Side-chain changes in a minibinder against a DUF3168 domain-containing protein

Target, a DUF3168 domain-containing protein: MTYGPILKKLLSPYFSGRVFPDTAPDVPGQDPYVIYQRVGGIPTYFTEGVLADKANARVQLEVWSTSKQATYKAMVHIMRSVAAAPAMEPLGQPIDDYEPTLHIYGSRVDISMYYNLT

Starting binder: SERIKRLLAQLAAAESDEEAIATGKQIMSGLLDLELDPPDASSLGKTAKRLTKQAAEKFPDSEEMQKAARKAVMFLDTFLYYVWAFNN

Modelled complex:
């Protein structure tokens, strides 16, 4: 299972399936949605230069909604879920944002996660 | 709130890194599930952070405990910030 399906499985219960790769498909509302995007990663190797059966991804997670409080509460949920997941680690504190054209509130965090190549 | 206080006491008394890690996960889940008054949320979050750091010190050779404690502290910092931000 690669990083996208792992994130969808982890986050879909709280977000009612509103977990999207790269961009949001719909107009924002009060119900938060998550966008994920791979922004990097490190190679993983076994001894003798053979690649491990796991790969690493640096993934940016963004949550957005028209409700500031709902967005921040959703990010606290993301941080708990990442903290509890054995193969994941947050790479910093979330960064708050506001998109003035759509009047939506955002929060984003980068995480490191491992996933299966096969 | 009494369930979180019991879990905090359990974390303080943990006899293994495995117990401390499992208890820490329950505390983080419990903090999210509670509709706590802001003073209680802040107090419980600060206590959880202190006890998490103490657990990491108690099991210094456990890579699993060190990783779990680092992640739990990052969650608790986010939790405490948002509690503060909405309750001045």
């Amino acid at each position: 299972m690669t990083y996208g399906p792992i994130l969808k499985k982890l986050l879909s219960p709280y977000f009612s399936g509103r977990v999207f790769p790269d961009t949001a498909p719909d107009v924002p509302g009060q119900d938060p949605y998550v966008i994920y995007q791979r922004v990097g990663g490190i190679p993983t190797y076994f001894t003798e230069g053979v690649l491990a059966d796991k790969a690493n991804a640096r993934v940016q997670l963004e949550v957005w909604s028209t409700s500031k409080q709902a967005t921040y509460k959703a990010m606290v949920h993301i941080m708990r879920s990442v903290a509890a997941a054995p193969a994941m680690e947050p790479l910093g504190q979330p960064i708050d944002d506001y998109e003035p054209t759509l009047h939506i509130y955002g929060s984003r965090v980068d995480i490191s996660m491992y996933y299966n190549l096969t | 709130s009494e369930r979180i206080k019991r879990l905090l006491a359990q974390l303080a008394a943990a006899e293994s890194d495995e117990e401390a890690i499992a208890t820490g996960k329950q505390i983080m889940s419990g903090l999210l599930d509670l509709e706590l008054d802001p003073p209680d949320a802040s107090s419980l979050g600060k206590t959880a952070k202190r006890l998490t750091k103490q657990a990491a010190e108690k099991f210094p050779d456990s890579e699993e405990m060190q990783k779990a404690a680092r992640k739990a502290v990052m969650f608790l910092d986010t939790f405490l910030y948002y509690v503060w931000a909405f309750n001045n």

All structures and outcomes are computed rather than measured, with each effect reflecting how a model rates the predicted interface.

What happens on changing the binder's tyrosine 82 to glutamate?

Prediction: The variant ranks far worse than the start, which remains the working design. Tyr82, in binder helix 4, lies against target Tyr72 and Val76. The variant cannot be placed reliably, but a charged carboxylate is probably a poor substitute for a ring on this largely nonpolar surface.

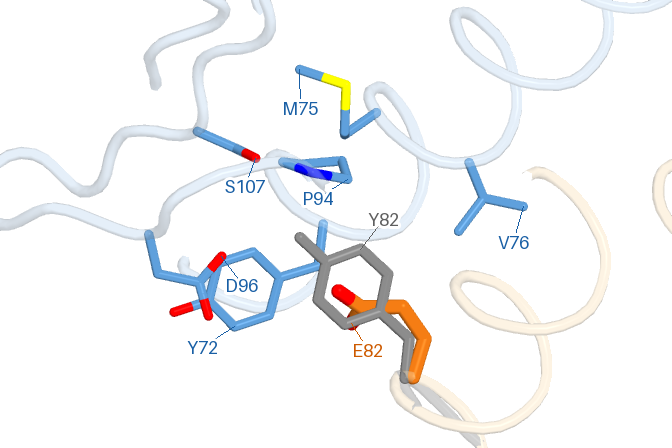
Tyrosine 82 (gray) to glutamate (orange), overlaid on the earlier pose, with target residues including Tyr72 and Val76 in blue. Throughout, dashed lines are the polar contacts of just the one model drawn; some don't hold up in repeat predictions, and the text doesn't count them.

How does changing phenylalanine 75 to threonine, also in helix 4, affect the binder?

Prediction: The modelled interaction gets weaker. Binder Phe75 covers target Val76, Met79 and Arg80, whereas threonine no longer reaches Val76. Other contacts shift too, and the small polar side chain seems unable to fill the ring's space.

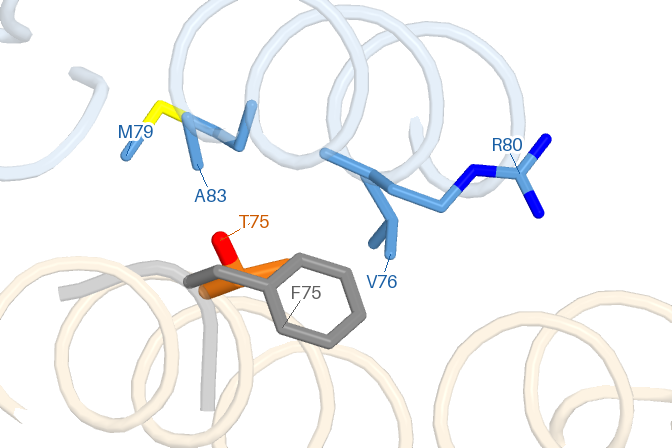
Phenylalanine 75 to threonine, with target Val76, Met79 and Arg80.

What follows from changing the binder's lysine 71 to leucine?

Prediction: Predicted affinity is lower. From helix 4, Lys71 hydrogen-bonds to the backbone of target Ala83, Ala85 and Met88, where a helix ends, and rests against Ala83, Glu89 and Pro90. Leucine keeps only the packing with Ala83. Helix ends often expose carbonyl oxygens, which would suit lysine's amine.

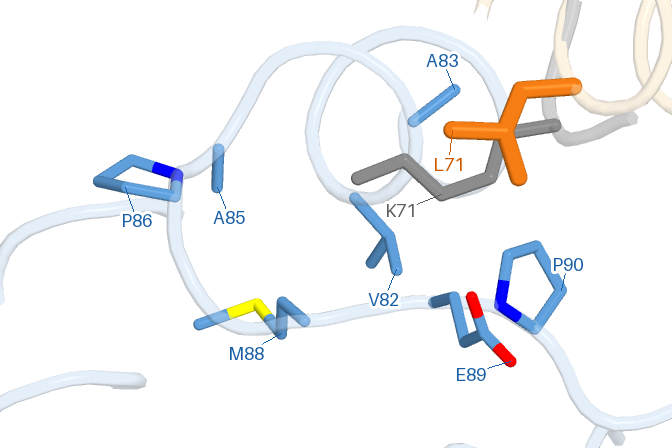
Lysine 71 to leucine, with target Ala83, Ala85 and Met88.

What if the binder takes both leucine 32 to tryptophan and lysine 71 to tyrosine?

Prediction: The pair ranks far worse, with no dependable bound arrangement. Leu32, in binder helix 2, sits against target Val76, His77 and Arg80. Tryptophan may crowd that spot, while tyrosine lacks the amine of binder Lys71, but their effects cannot be separated.

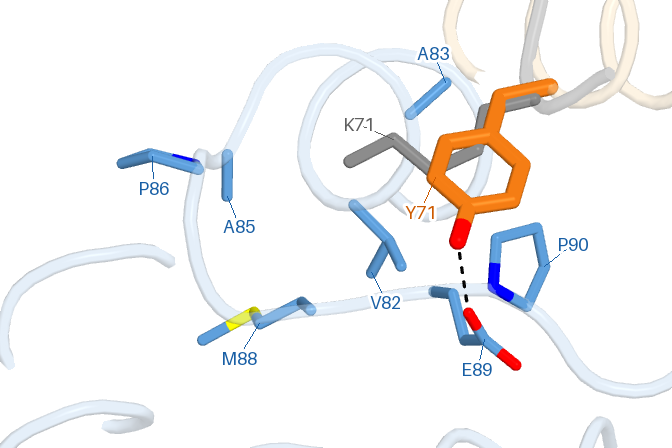
Lysine 71 to tyrosine, with target Ala83, Ala85 and Met88.

Does changing arginine 70 to histidine in binder helix 4 matter?

Prediction: The ranking is about the same, and the working design keeps arginine. Arg70 forms a salt bridge with target Glu89, while histidine makes no lasting contact, so that bridge apparently contributes little.

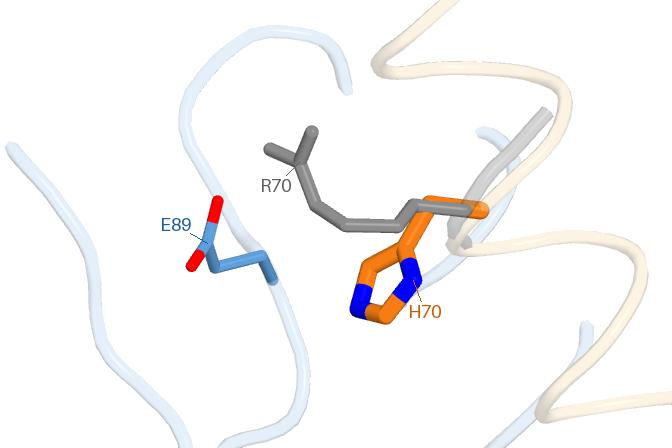
Arginine 70 to histidine, with target Glu89.

How does the binder respond to changing leucine 32 to lysine?

Prediction: This is predicted to diminish binding greatly. The model finds no trustworthy placement. Leucine's neighbours include target Val76 and Arg80, so a long, positive side chain plausibly fits poorly and meets repulsion from the arginine.

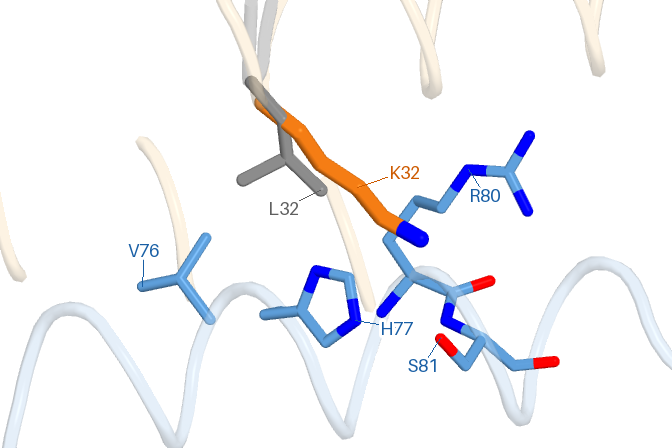
Leucine 32 to lysine, overlaid on the earlier pose, with target Val76, His77 and Arg80.

What comes of pairing methionine 74 to glutamine with tyrosine 82 to glutamine?

Prediction: Predicted affinity is much lower, and the binder's placement becomes uncertain. In helix 4, binder Met74 meets target loop residues Pro90 and Gly92, while binder Tyr82 meets target Tyr72 and Val76. Polar amides may serve both patches poorly, though neither change is tested alone.

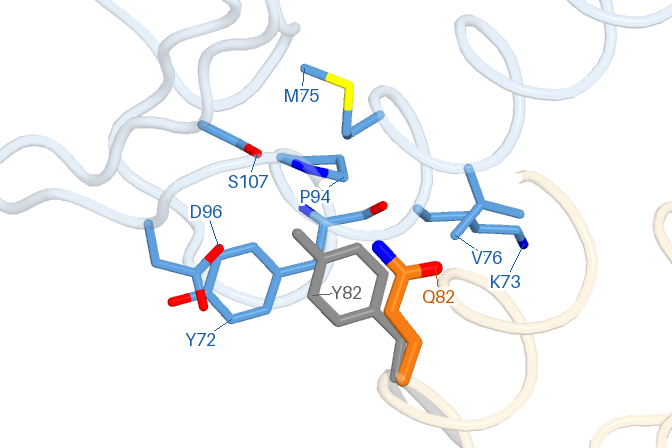
Tyrosine 82 to glutamine, overlaid on the earlier pose, with target Tyr72, Val76 and Asp96.

Where does changing the binder's lysine 71 to methionine lead?

Prediction: The variant ranks worse. Methionine preserves the packing against target Ala83, Glu89 and Pro90 but loses the hydrogen bonds to the backbone. Although some contacts shift elsewhere, this and the leucine variant suggest that lysine's charged tip matters beyond its packing.

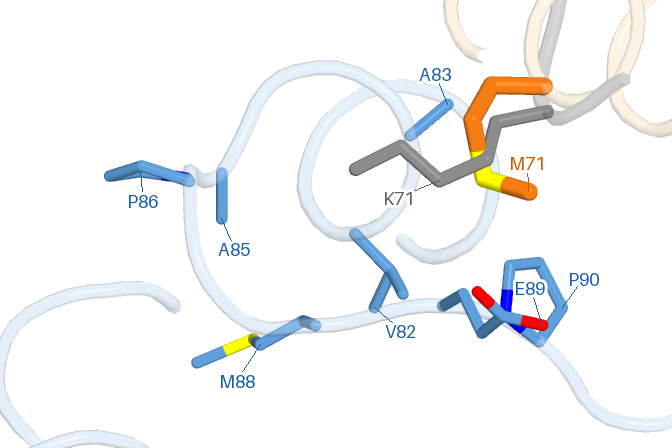
Lysine 71 to methionine, with target Ala83, Glu89 and Pro90.

How does a binder with leucine 32 to tyrosine and aspartate 77 to leucine fare?

Prediction: The modelled interaction gets much weaker, leaving no reliable complex to inspect. Binder Asp77, in helix 4, only grazes target Gln93. Crowding by tyrosine near target His77 and Arg80 would fit the other results at binder position 32, but the accompanying change could also contribute.

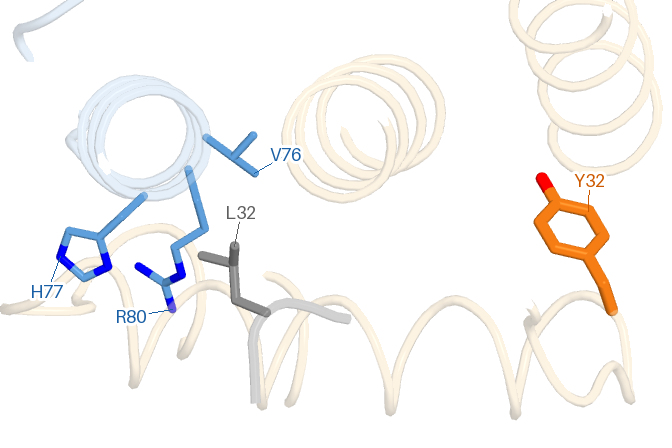
Leucine 32 to tyrosine, overlaid on the earlier pose, with target Val76, His77 and Arg80.

What does changing phenylalanine 86 to isoleucine, near the end of binder helix 4, do?

Prediction: Predicted affinity is higher, and this becomes the working design. Isoleucine stays against target Gln69 and Tyr72 but gives up Lys68. Elsewhere, binder Leu36 meets target Lys73, binder Tyr82 reaches target Asp96, and binder Thr78 gains a backbone hydrogen bond with target Gln93. The smaller side chain may let the helix settle better, although those gains also appear with methionine at binder position 71.

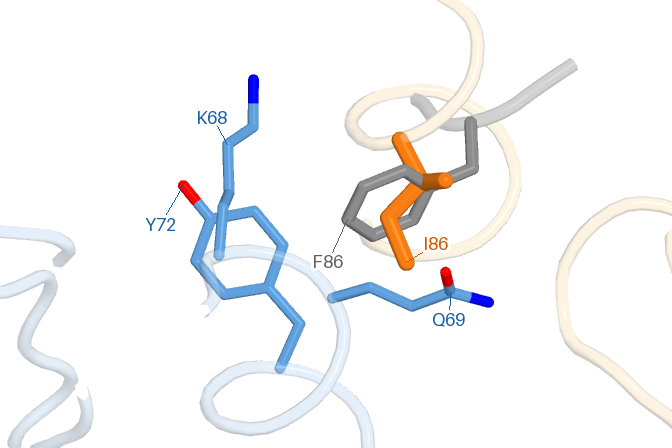
Phenylalanine 86 to isoleucine, with target Lys68, Gln69 and Tyr72.

What results from combining lysine 67 to arginine with alanine 85 to lysine in binder helix 4?

Prediction: The pair is predicted to boost binding, and both changes join the working design. Binder Lys67 has no stable contact, whereas arginine hydrogen-bonds to the backbone of target Pro86 and Met88. Binder Lys85 keeps alanine's packing against target Tyr72, adding a hydrogen bond to it and a salt bridge with target Asp96. Either change, or both, could be responsible.

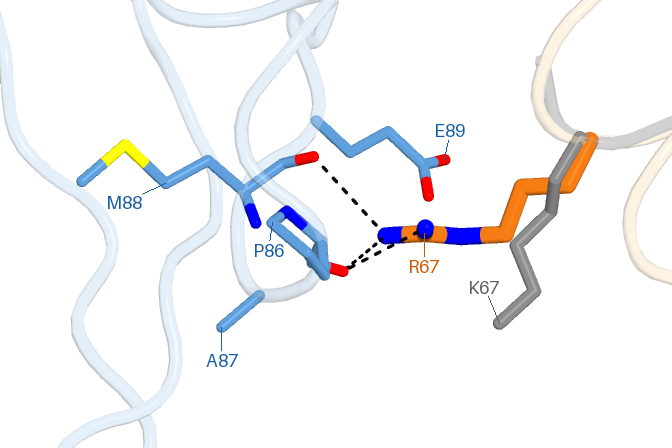
Lysine 67 to arginine, with target Pro86 and Met88.

In this working design, what is the effect of tyrosine 82 to lysine?

Prediction: It ranks far worse, without a credible bound position. Binder Tyr82 now nestles against target Tyr72, Met75, Val76 and Asp96 and hydrogen-bonds to Asp96 and Ser107. Since either charge fares badly here, the site probably favors a ring tipped with a hydroxyl.

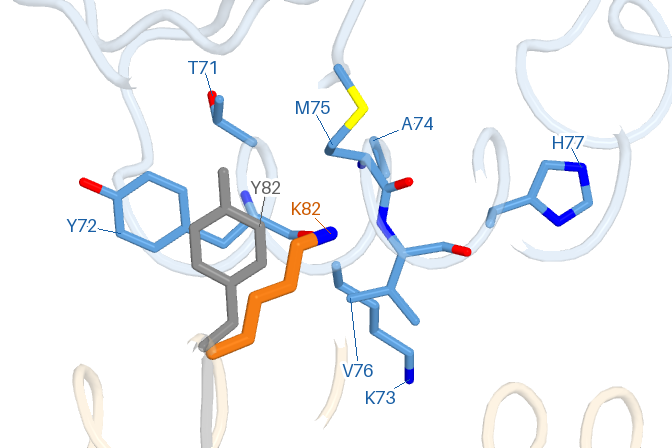
Tyrosine 82 to lysine, overlaid on the earlier pose, with target Tyr72, Met75 and Val76.

What about changing the binder's lysine 71 to glutamate?

Prediction: Predicted affinity is far lower. Glutamate touches only target Ala83 and Ala84, and lysine's hydrogen bonds disappear. Among other shifts, binder Arg67 loses its bond to target Pro86. A carboxylate cannot donate hydrogen bonds to backbone carbonyls and probably repels them, which would explain a larger penalty than with leucine or methionine.

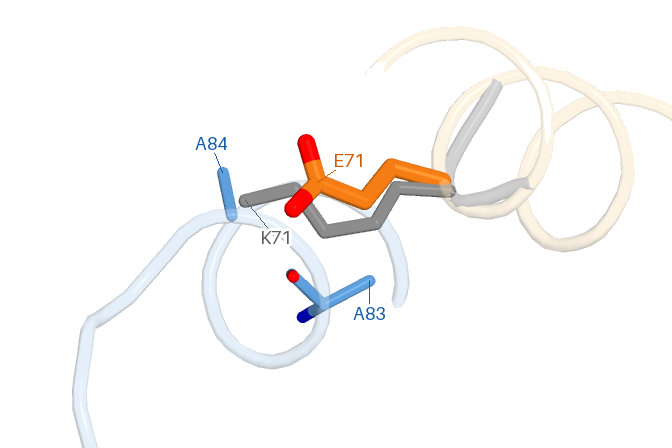
Lysine 71 to glutamate, with the earlier binder overlaid on the new pose beside target Ala83 and Ala84.

How does glutamate 35 to glutamine, in a binder loop, compare?

Prediction: The modelled interaction is essentially unchanged, so glutamate stays. Its salt bridge with target Lys73 dwindles to a glancing contact, while binder Lys25 picks up target Ala84. This bridge appears dispensable.

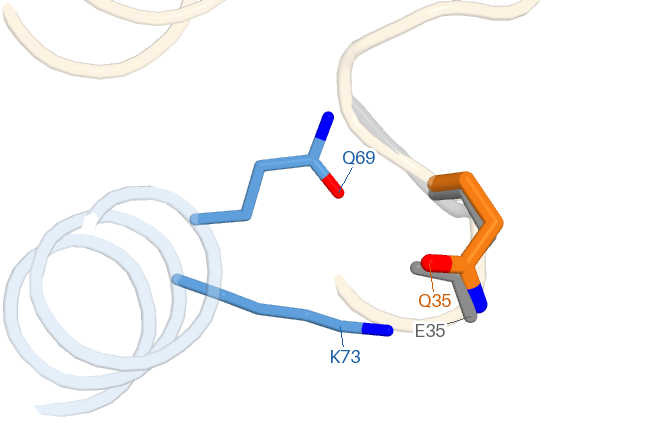
Glutamate 35 to glutamine, with target Gln69 and Lys73.

What happens on changing the binder's leucine 32 to alanine?

Prediction: The modelled interaction gets stronger, and alanine enters the working design. It loses target Val76, retains His77 and Arg80, and gains a backbone hydrogen bond with His77. Binder Lys25 also meets target Ala84. A small side chain may let helix 2 approach more closely, consistent with the poor ranking of variants carrying larger residues here.

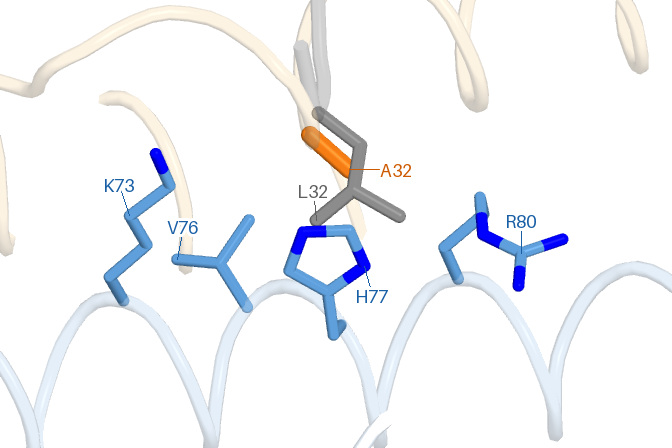
Leucine 32 to alanine, with target Val76, His77 and Arg80.

What does changing the binder's isoleucine 86 to valine do?

Prediction: It ranks about level with the working design, which keeps isoleucine. Valine holds on to target Gln69 but loses Tyr72, suggesting that this position need not touch that ring.

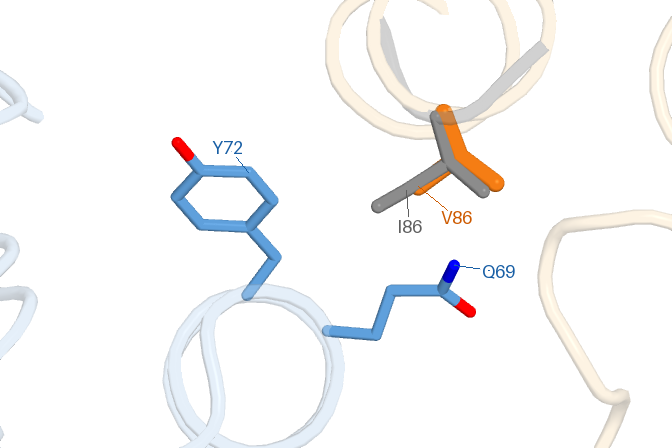
Isoleucine 86 to valine, with target Gln69 and Tyr72.

The best design overall carries leucine 32 to alanine, lysine 67 to arginine, alanine 85 to lysine and phenylalanine 86 to isoleucine. It ranks far better than the start, and its interface is predicted with confidence.

Final binder: SERIKRLLAQLAAAESDEEAIATGKQIMSGLADLELDPPDASSLGKTAKRLTKQAAEKFPDSEEMQRAARKAVMFLDTFLYYVWKINN

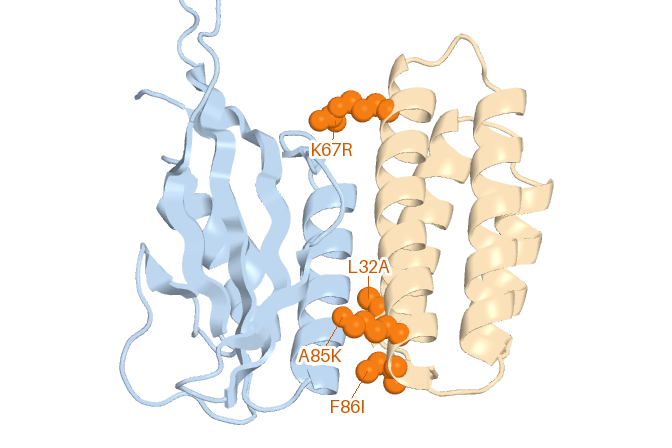
The final complex, with the target pale blue, the binder pale orange and side chains that differ from the start as orange spheres.

Against this target, the predictions favor an interface carried mainly by binder helix 4. They favor lysine at 71 to hydrogen-bond to the target backbone, phenylalanine at 75 to cover target Val76 and Met79, and tyrosine at 82 to combine ring packing with hydrogen bonds. Binder Arg67 and Lys85 help when introduced together, alanine suits position 32, and a branched aliphatic residue suits 86. The salt bridges from binder positions 35 and 70 each seem optional. The predictions argue against charged residues at binder position 82, nonpolar or acidic ones at 71, a small polar one at 75, and lysine or, less certainly, bulky aromatics at 32.